# Mutations in a minibinder designed against a winged helix-turn-helix regulator

The target was a winged helix-turn-helix transcriptional regulator from Chloroflexota, possibly one domain of the full protein.

Target sequence: MDEFSQGVYLLHAQILKVLANPKRLMILDCLHSGEMSVGELAERLGLPQANVSQHLAALRAQLVVGTRREGNTVRYSLSDPRIVQACDIFHQFLADRMRSSQALANRFPEFRPLREEGLMGRRNAGGAR

Starting 63-residue binder: SRPEEFDDYVLDNRNQPDITALLREIGVENFSDAQKEAFMDFLLENEIDDAEEFLRAFAASLR

Computed backbone of the complex, before any changes:
């Protein structure tokens, strides 16, 4: 494996590492609907504003979120919606595991898919046959 | 950039009195770009959810 290929996997792993946090995943889901300030995110998620600020700093440092200044307010947005799309795919994988394993489903009885239409693109993906 | 990310972090916390007091004690208003980078690098390398705990750990790392 050459040096370029190892570097791509290292960068990929760094991005996955920053996403390996439940609160960060919740923040990204909120931003899927549009840009938000730290105060709006903290209110929506019921989390301390300073803790949300630290998560946003980590996400921004890995270019997962971008920022825009609006007066004295920083507004955060997804740098690319594909980040949330990737999370949706992983959540569908989890949902399928929960349906195929009664033991796993019993351990997480309040599991809900984040989006009911995570696979709606079957009809939209140019695949009508 | 890291310095812009640091500046946004400070701005985001401007209405959090306990946080601003710690930032002032650390002396962030006088930070060079290199010090802002070190702060952001420390944040990324240390998974400390509690903001006061994080800032105290960063301050301790300056010794």
């Amino acid at each position: 494996m050459d040096e370029f290929s190892q570097g791509v996997y290292l960068l990929h792993a760094q991005i996955l590492k920053v996403l390996a946090n439940p609160k960060r995943l919740m923040i990204l889901d909120c931003l899927h609907s549009g840009e938000m300030s730290v105060g709006e995110l903290a209110e929506r998620l019921g989390l301390p504003q300073a803790n949300v600020s630290q998560h946003l700093a980590a996400l921004r440092a890995q270019l997962v979120v971008g920022t825009r200044r609006e007066g004295n307010t920083v507004r955060y947005s997804l740098s690319d919606p594909r980040i949330v799309q990737a999370c949706d795919i992983f959540h569908q994988f989890l949902a399928d595991r929960m349906r195929s394993s009664q033991a796993l489903a019993n351990r997480f009885p309040e599991f809900r898919p984040l989006r009911e239409e995570g696979l709606m693109g079957r009809r939209n993906a140019g695949g009508a046959r | 950039s890291r310095p812009e990310e640091f500046d946004d972090y400070v701005l985001d916390n401007r209405n959090q009195p306990d946080i601003t007091a710690l930032l002032r004690e650390i002396g962030v208003e006088n930070f060079s770009d290199a010090q802002k980078e070190a702060f952001m690098d420390f944040l990324l390398e240390n998974e400390i959810d509690d903001a006061e705990e994080f800032l105290r750990a960063f301050a301790a790392s300056l010794r």

The site comprised a helical stretch of the target from Gln49 to Gln62, the basic residues Lys23 and Arg24, and strands and a loop carrying Arg69, Asn72, Val74 and Tyr76. All structures and binding effects described here were computed, and none is an experimental finding.

Each trial mutated the template, meaning the best design up to that point. Mutated positions always belong to the binder, and the residues they contacted belong to the target.

## Trial 1: p.Tyr9Asn

Tyr9, in helix 1, lay against target Gln54. Next to the template, the p.Tyr9Asn variant was predicted to bind far worse. No reliable binding arrangement emerged, suggesting that a small amide could not replace the broad packing surface of the ring. Tyr9 was retained.

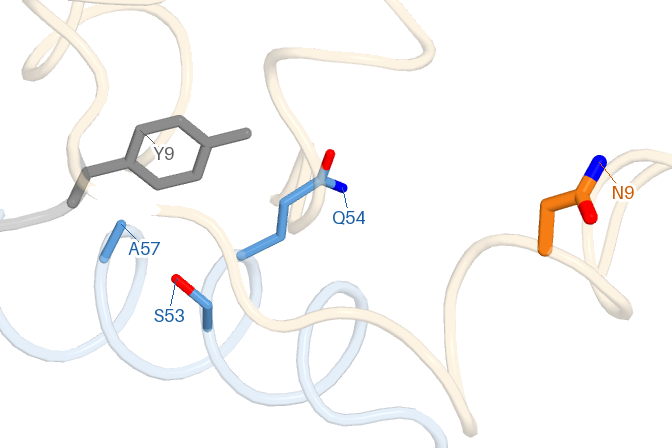
p.Tyr9Asn overlaid on the template's pose near Ser53, Gln54 and Ala57, with the old side chain gray, the new one orange and target residues blue. Throughout, dashed lines are the polar contacts of just the one model drawn; the description keeps to bonds found in a majority of the models.

## Trial 2: p.Ala51Leu

Ala51, in helix 4, touched target Ala50 and hydrogen-bonded through its backbone to Asn51. The p.Ala51Leu variant was expected to bind more weakly than the template. Leucine kept the Ala50 contact but lost the bond. Binder Leu43 gained Gln54, while binder Glu5, Asp8 and Gln16 each lost a contact, so the added bulk probably shifted the binder. Ala51 stayed.

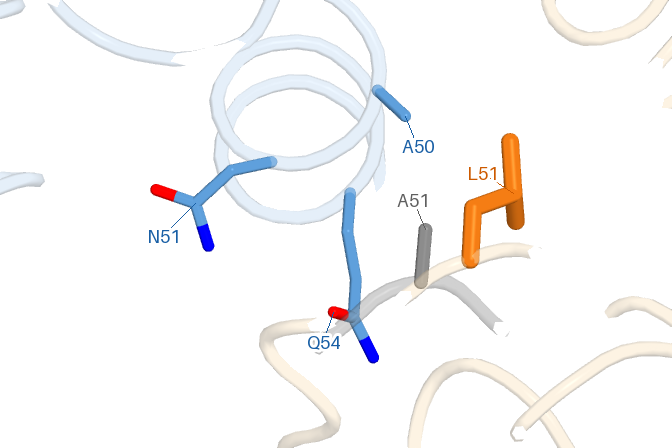
p.Ala51Leu beside target Ala50, Asn51 and Gln54.

## Trial 3: p.Gln16Asp

Gln16, in the loop after helix 1, rested on target Gln49. Set against the template, p.Gln16Asp gave roughly indistinguishable predicted binding. The shorter aspartate only grazed Ala50, and binder Asp8 lost its hydrogen bond to Thr67. Neither lost contact appeared essential here, and the template was unchanged.

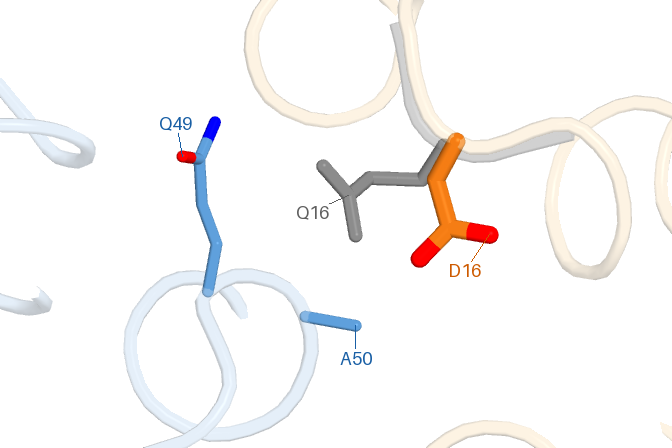
p.Gln16Asp beside target Gln49 and Ala50.

## Trial 4: p.Asp12Leu

Asp12, in helix 1, packed against target Val38 and Tyr76 and hydrogen-bonded to Tyr76, with a further backbone-mediated bond to Gln49. Calculations indicated that p.Asp12Leu strongly disfavored complex formation. The variant could not be placed with confidence. Leucine is similar in shape but has no side-chain acceptor, so the polar pairing with Tyr76 was probably important. Asp12 was kept.

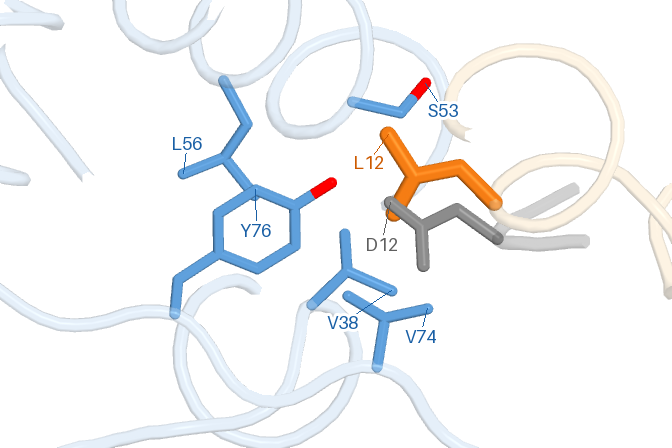
p.Asp12Leu among target Val38, Ser53, Leu56, Val74 and Tyr76.

## Trial 5: p.Gln16Tyr

Gln16, still in contact with target Gln49, was next replaced by tyrosine. The mutation amounted to a downgrade in predicted binding. The ring settled on Ala50 instead. Since aspartate had also left Gln49 without penalty, that loss alone did not explain the result, and the ring may simply have fitted this loop poorly. It was discarded.

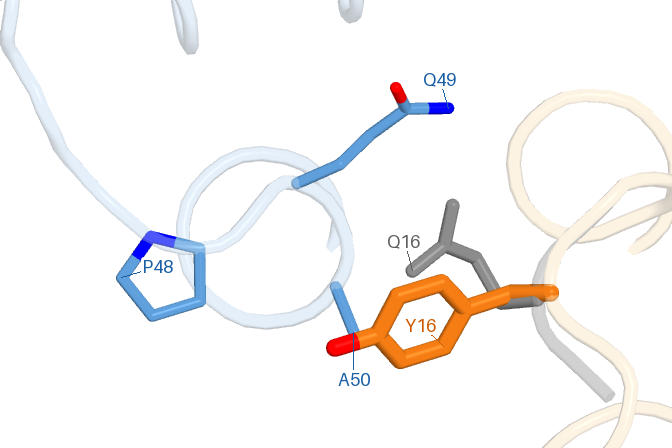
p.Gln16Tyr beside target Pro48, Gln49 and Ala50.

## Trial 6: p.Met40Asp

Met40, in helix 3, leaned on target Ala57. The p.Met40Asp variant was predicted to bind about as well as the template. Aspartate contacted Ala61 instead. Tolerance of so different a side chain suggested that methionine contributed little, but the mutation was not adopted.

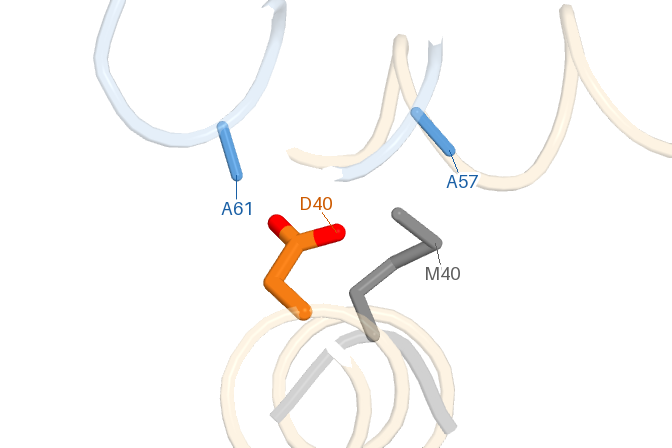
p.Met40Asp beside target Ala57 and Ala61.

## Trial 7: p.Leu11Asp

Leu11, in helix 1, lay against target Arg69, Asn72 and Val74. The p.Leu11Asp variant was expected to bind about as tightly as the template. Aspartate formed a salt bridge with Arg69, and binder Asp12 gained a hydrogen bond to Ser53. These polar gains plausibly offset the lost packing, and Leu11 remained.

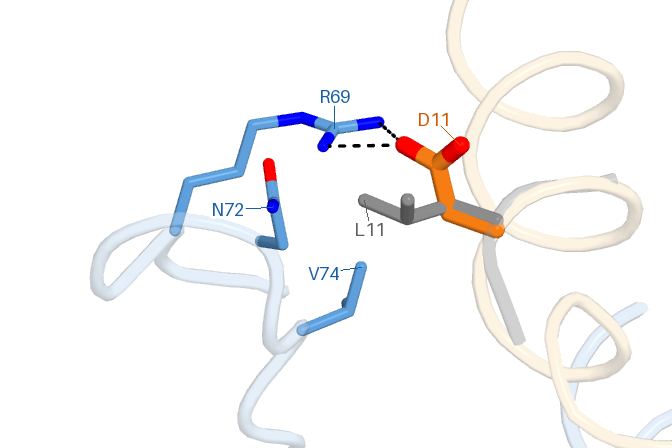
p.Leu11Asp beside target Arg69, Asn72 and Val74.

## Trial 8: p.Asn13Phe

Asn13, at the end of helix 1, hydrogen-bonded to target Ser53. Set against the template, p.Asn13Phe showed inferior predicted binding. The ring covered Ala50 and Ser53 but could not make that bond. Binder Tyr9 gained a hydrogen bond to Gln54, whereas binder Glu5, Gln16 and Ile19 lost contacts with Ala61, Gln49 and Ala50, respectively. The ring probably crowded its neighbors, and Asn13 was retained.

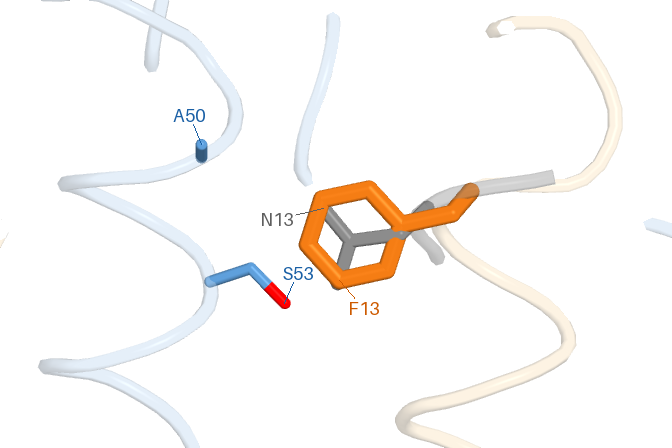
p.Asn13Phe beside target Ala50 and Ser53.

## Trial 9: p.Asn15Asp

Asn15, in the loop after helix 1, had no persistent target contact. Calculations indicated that p.Asn15Asp favored complex formation. Aspartate hydrogen-bonded to Gln49, and binder Asp49 gained a bond to target Asn51. A carboxylate is a stronger acceptor than an amide of the same size, which may have secured the loop. This variant became the template.

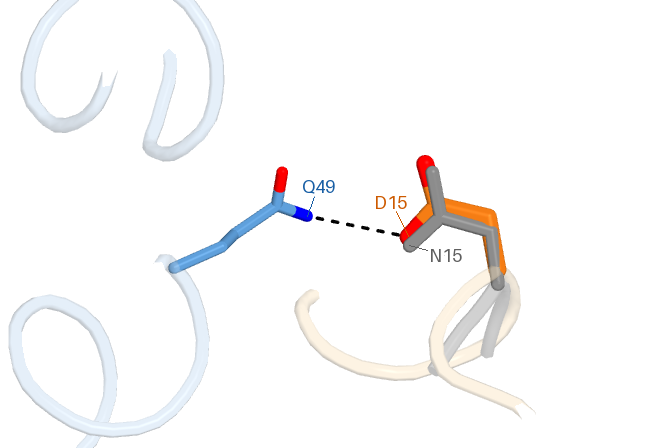
p.Asn15Asp beside target Gln49.

## Trial 10: p.Tyr9Asn

In the new template, Tyr9 lay against both target Ser53 and Gln54. Replacing it with asparagine was a severe downgrade in predicted binding. Again no dependable pose was obtained, so Asp15 apparently could not compensate for the missing ring. Tyr9 stayed.

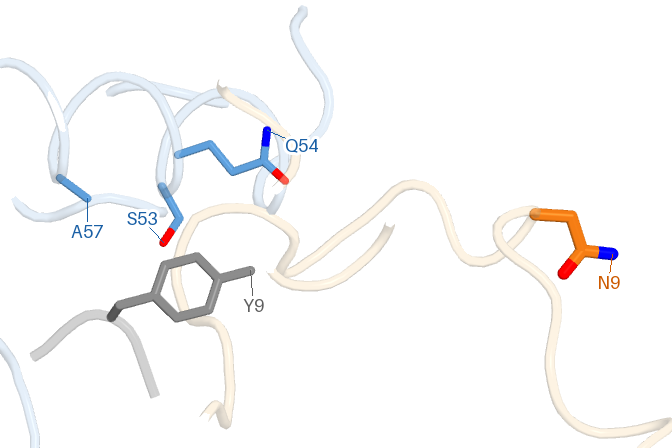
p.Tyr9Asn overlaid on the template's pose near target Ser53, Gln54 and Ala57.

## Trial 11: p.Gln16Asn

Gln16 rested on target Gln49, now alongside binder Asp15. Next to the template, the p.Gln16Asn variant was predicted to bind worse. Asparagine only brushed Ala50, and the Asp15 bond to Gln49 disappeared. Glutamine may have supported that bond, which would explain why shortening it was tolerated before Asp15 was present. The mutation was dropped.

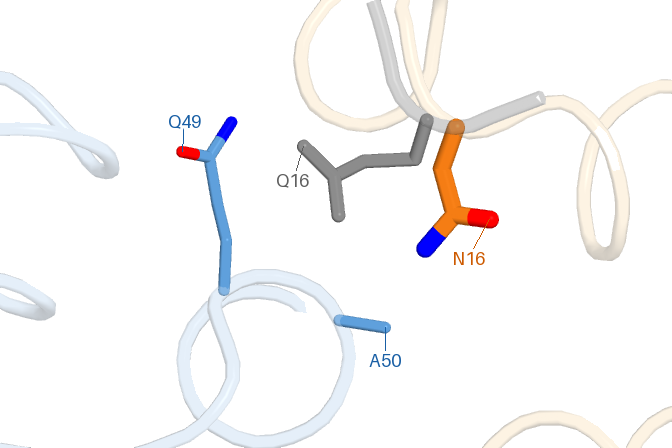
p.Gln16Asn beside target Gln49 and Ala50.

## Trial 12: p.Thr20Val and p.Met40Val

Thr20, in helix 2, had no lasting target contact, while Met40 touched Ala57. The variant with valine at both positions was expected to bind more tightly than the template. Val20 made no regular contact either, and Val40 scarcely reached Ala61. However, binder Asp12 gained packing and a hydrogen bond with Ser53, and binder Asn13 gained packing with Ala50. The effect may have been indirect, through the seating of the helices, and could not be assigned to either mutation. Both were carried forward.

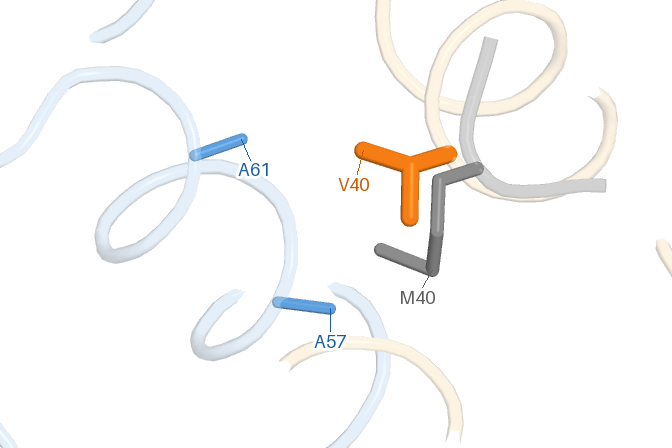
p.Met40Val beside target Ala57 and Ala61.

## Trial 13: p.Asp15Thr and p.Val40Asn

Asp15 hydrogen-bonded to target Gln49, and Val40 lightly touched Ala61. Set against the template, the variant carrying p.Asp15Thr and p.Val40Asn had inferior predicted binding. Thr15 merely grazed Gln49, and Asn40 had no stable contact. Loss of the Gln49 bond was a plausible cause, although the two mutations were not tested separately. Neither was kept.

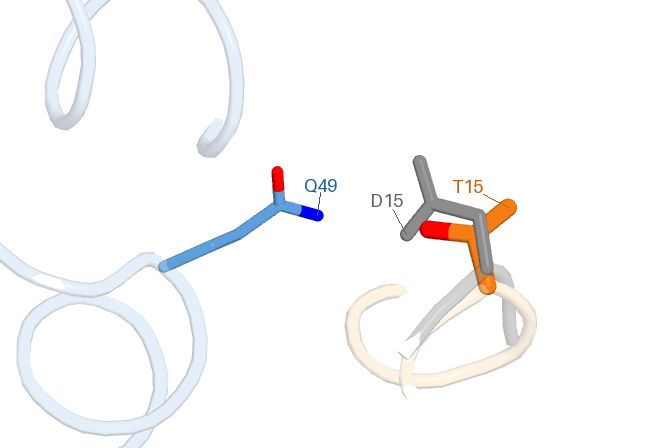
p.Asp15Thr beside target Gln49.

## Trial 14: p.Glu5Ile

Glu5, in helix 1, packed against target Arg60 and Ala61 without forming a salt bridge. Calculations indicated that p.Glu5Ile favored complex formation. Isoleucine kept both contacts and added Ala57. The two alanines and the aliphatic stem of the arginine offered a largely nonpolar patch, which probably suited a hydrocarbon better than a carboxylate. This variant became the template.

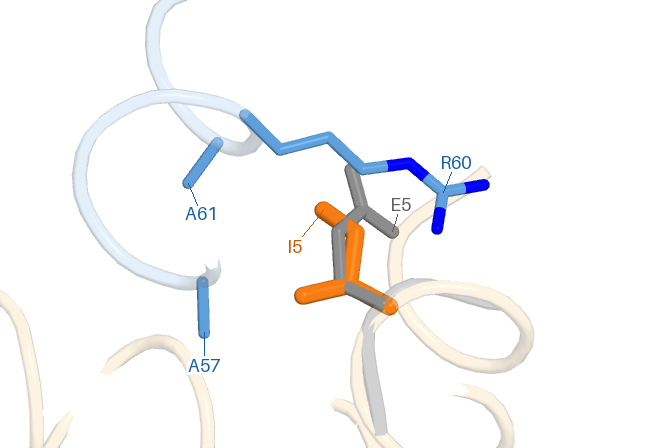
p.Glu5Ile beside target Ala57, Arg60 and Ala61.

## Trial 15: p.Ala51Met

Binder Ala51 now contacted only target Ala50. Replacing it with methionine was a downgrade in predicted binding. Methionine reached Ala50, Asn51 and Gln54, but binder Tyr9 lost its packing with Gln54 and binder Asp12 its bond to Ser53. As with leucine, extra bulk here seemed to disturb helix 1, outweighing the local gains. Ala51 was retained.

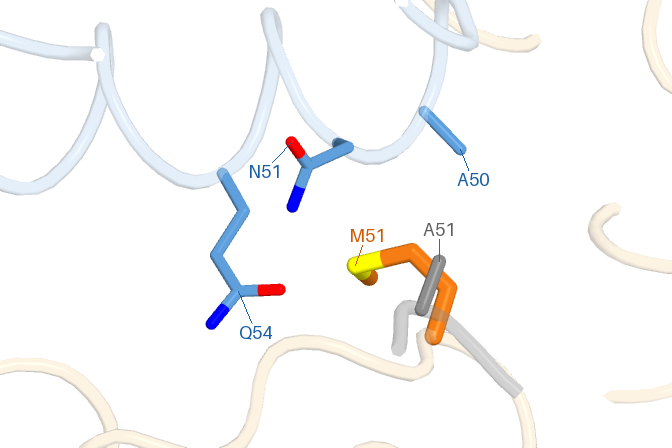
p.Ala51Met beside target Ala50, Asn51 and Gln54.

## Trial 16: p.Ile5Thr

Ile5 covered target Ala57, Arg60 and Ala61. Next to the template, the p.Ile5Thr variant was predicted to bind far worse, and it yielded no trustworthy pose. Threonine is branched like isoleucine but shorter and more polar. Because glutamate had supported a complex in earlier templates, insufficient reach probably mattered as well as polarity. Ile5 was kept.

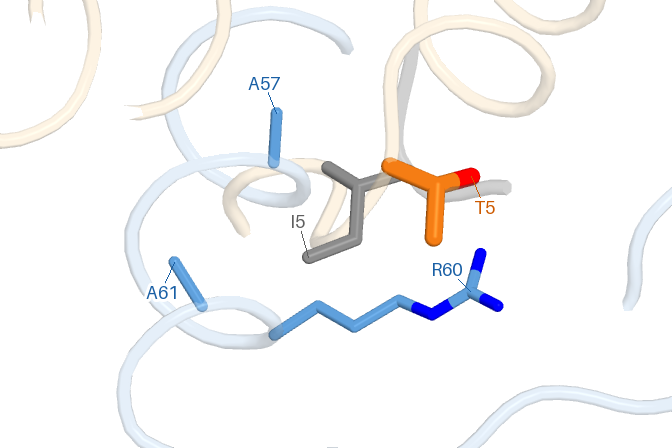
p.Ile5Thr overlaid on the template's pose near target Ala57, Arg60 and Ala61.

## Final design and interface preferences

The best design came from trial 14 and carried p.Glu5Ile, p.Asn15Asp, p.Thr20Val and p.Met40Val. It was predicted to bind far better than the starting design, with a confidently modelled interface.

Final sequence: SRPEIFDDYVLDNRDQPDIVALLREIGVENFSDAQKEAFVDFLLENEIDDAEEFLRAFAASLR

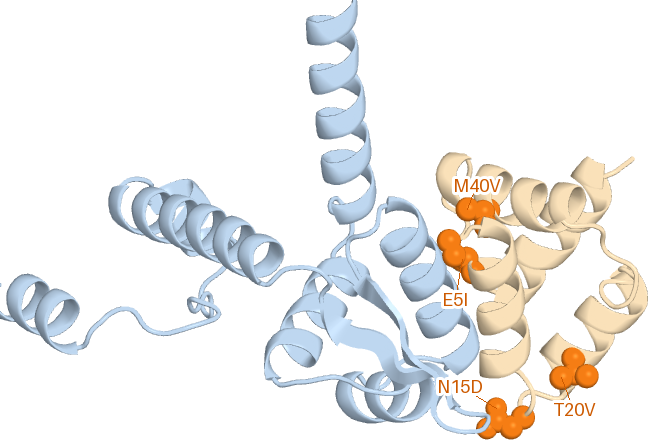
The final complex, with the target pale blue, the binder pale orange and side chains differing from the start shown as orange spheres.

Several contacts in the final model were never tested by mutation. Binder Glu4 formed a salt bridge with Arg60, Asp8 with Arg60 and Arg69, Glu47 with Arg24, and Asp49 with Lys23. Binder Leu43 and Leu44 together covered target Ala57, Ala58 and Ala61.

Among the tested positions, the predictions favored an interface anchored by helix 1: a sizeable hydrophobic side chain at binder position 5 over target Ala57, Arg60 and Ala61, tyrosine at 9 against Ser53 and Gln54, and aspartate at 12 bonded to Tyr76. They also favored a small amide at 13 for Ser53, aspartate at 15 with glutamine at 16 for Gln49, and alanine at 51 against Ala50. Positions 11 and 40 tolerated aspartate, and the valines at 20 and 40 were supported only as a pair. The predictions argued against bulky side chains near target Ala50 at binder positions 13, 16 and 51, and most strongly against short polar residues at 5 or 9 and a nonpolar replacement for Asp12.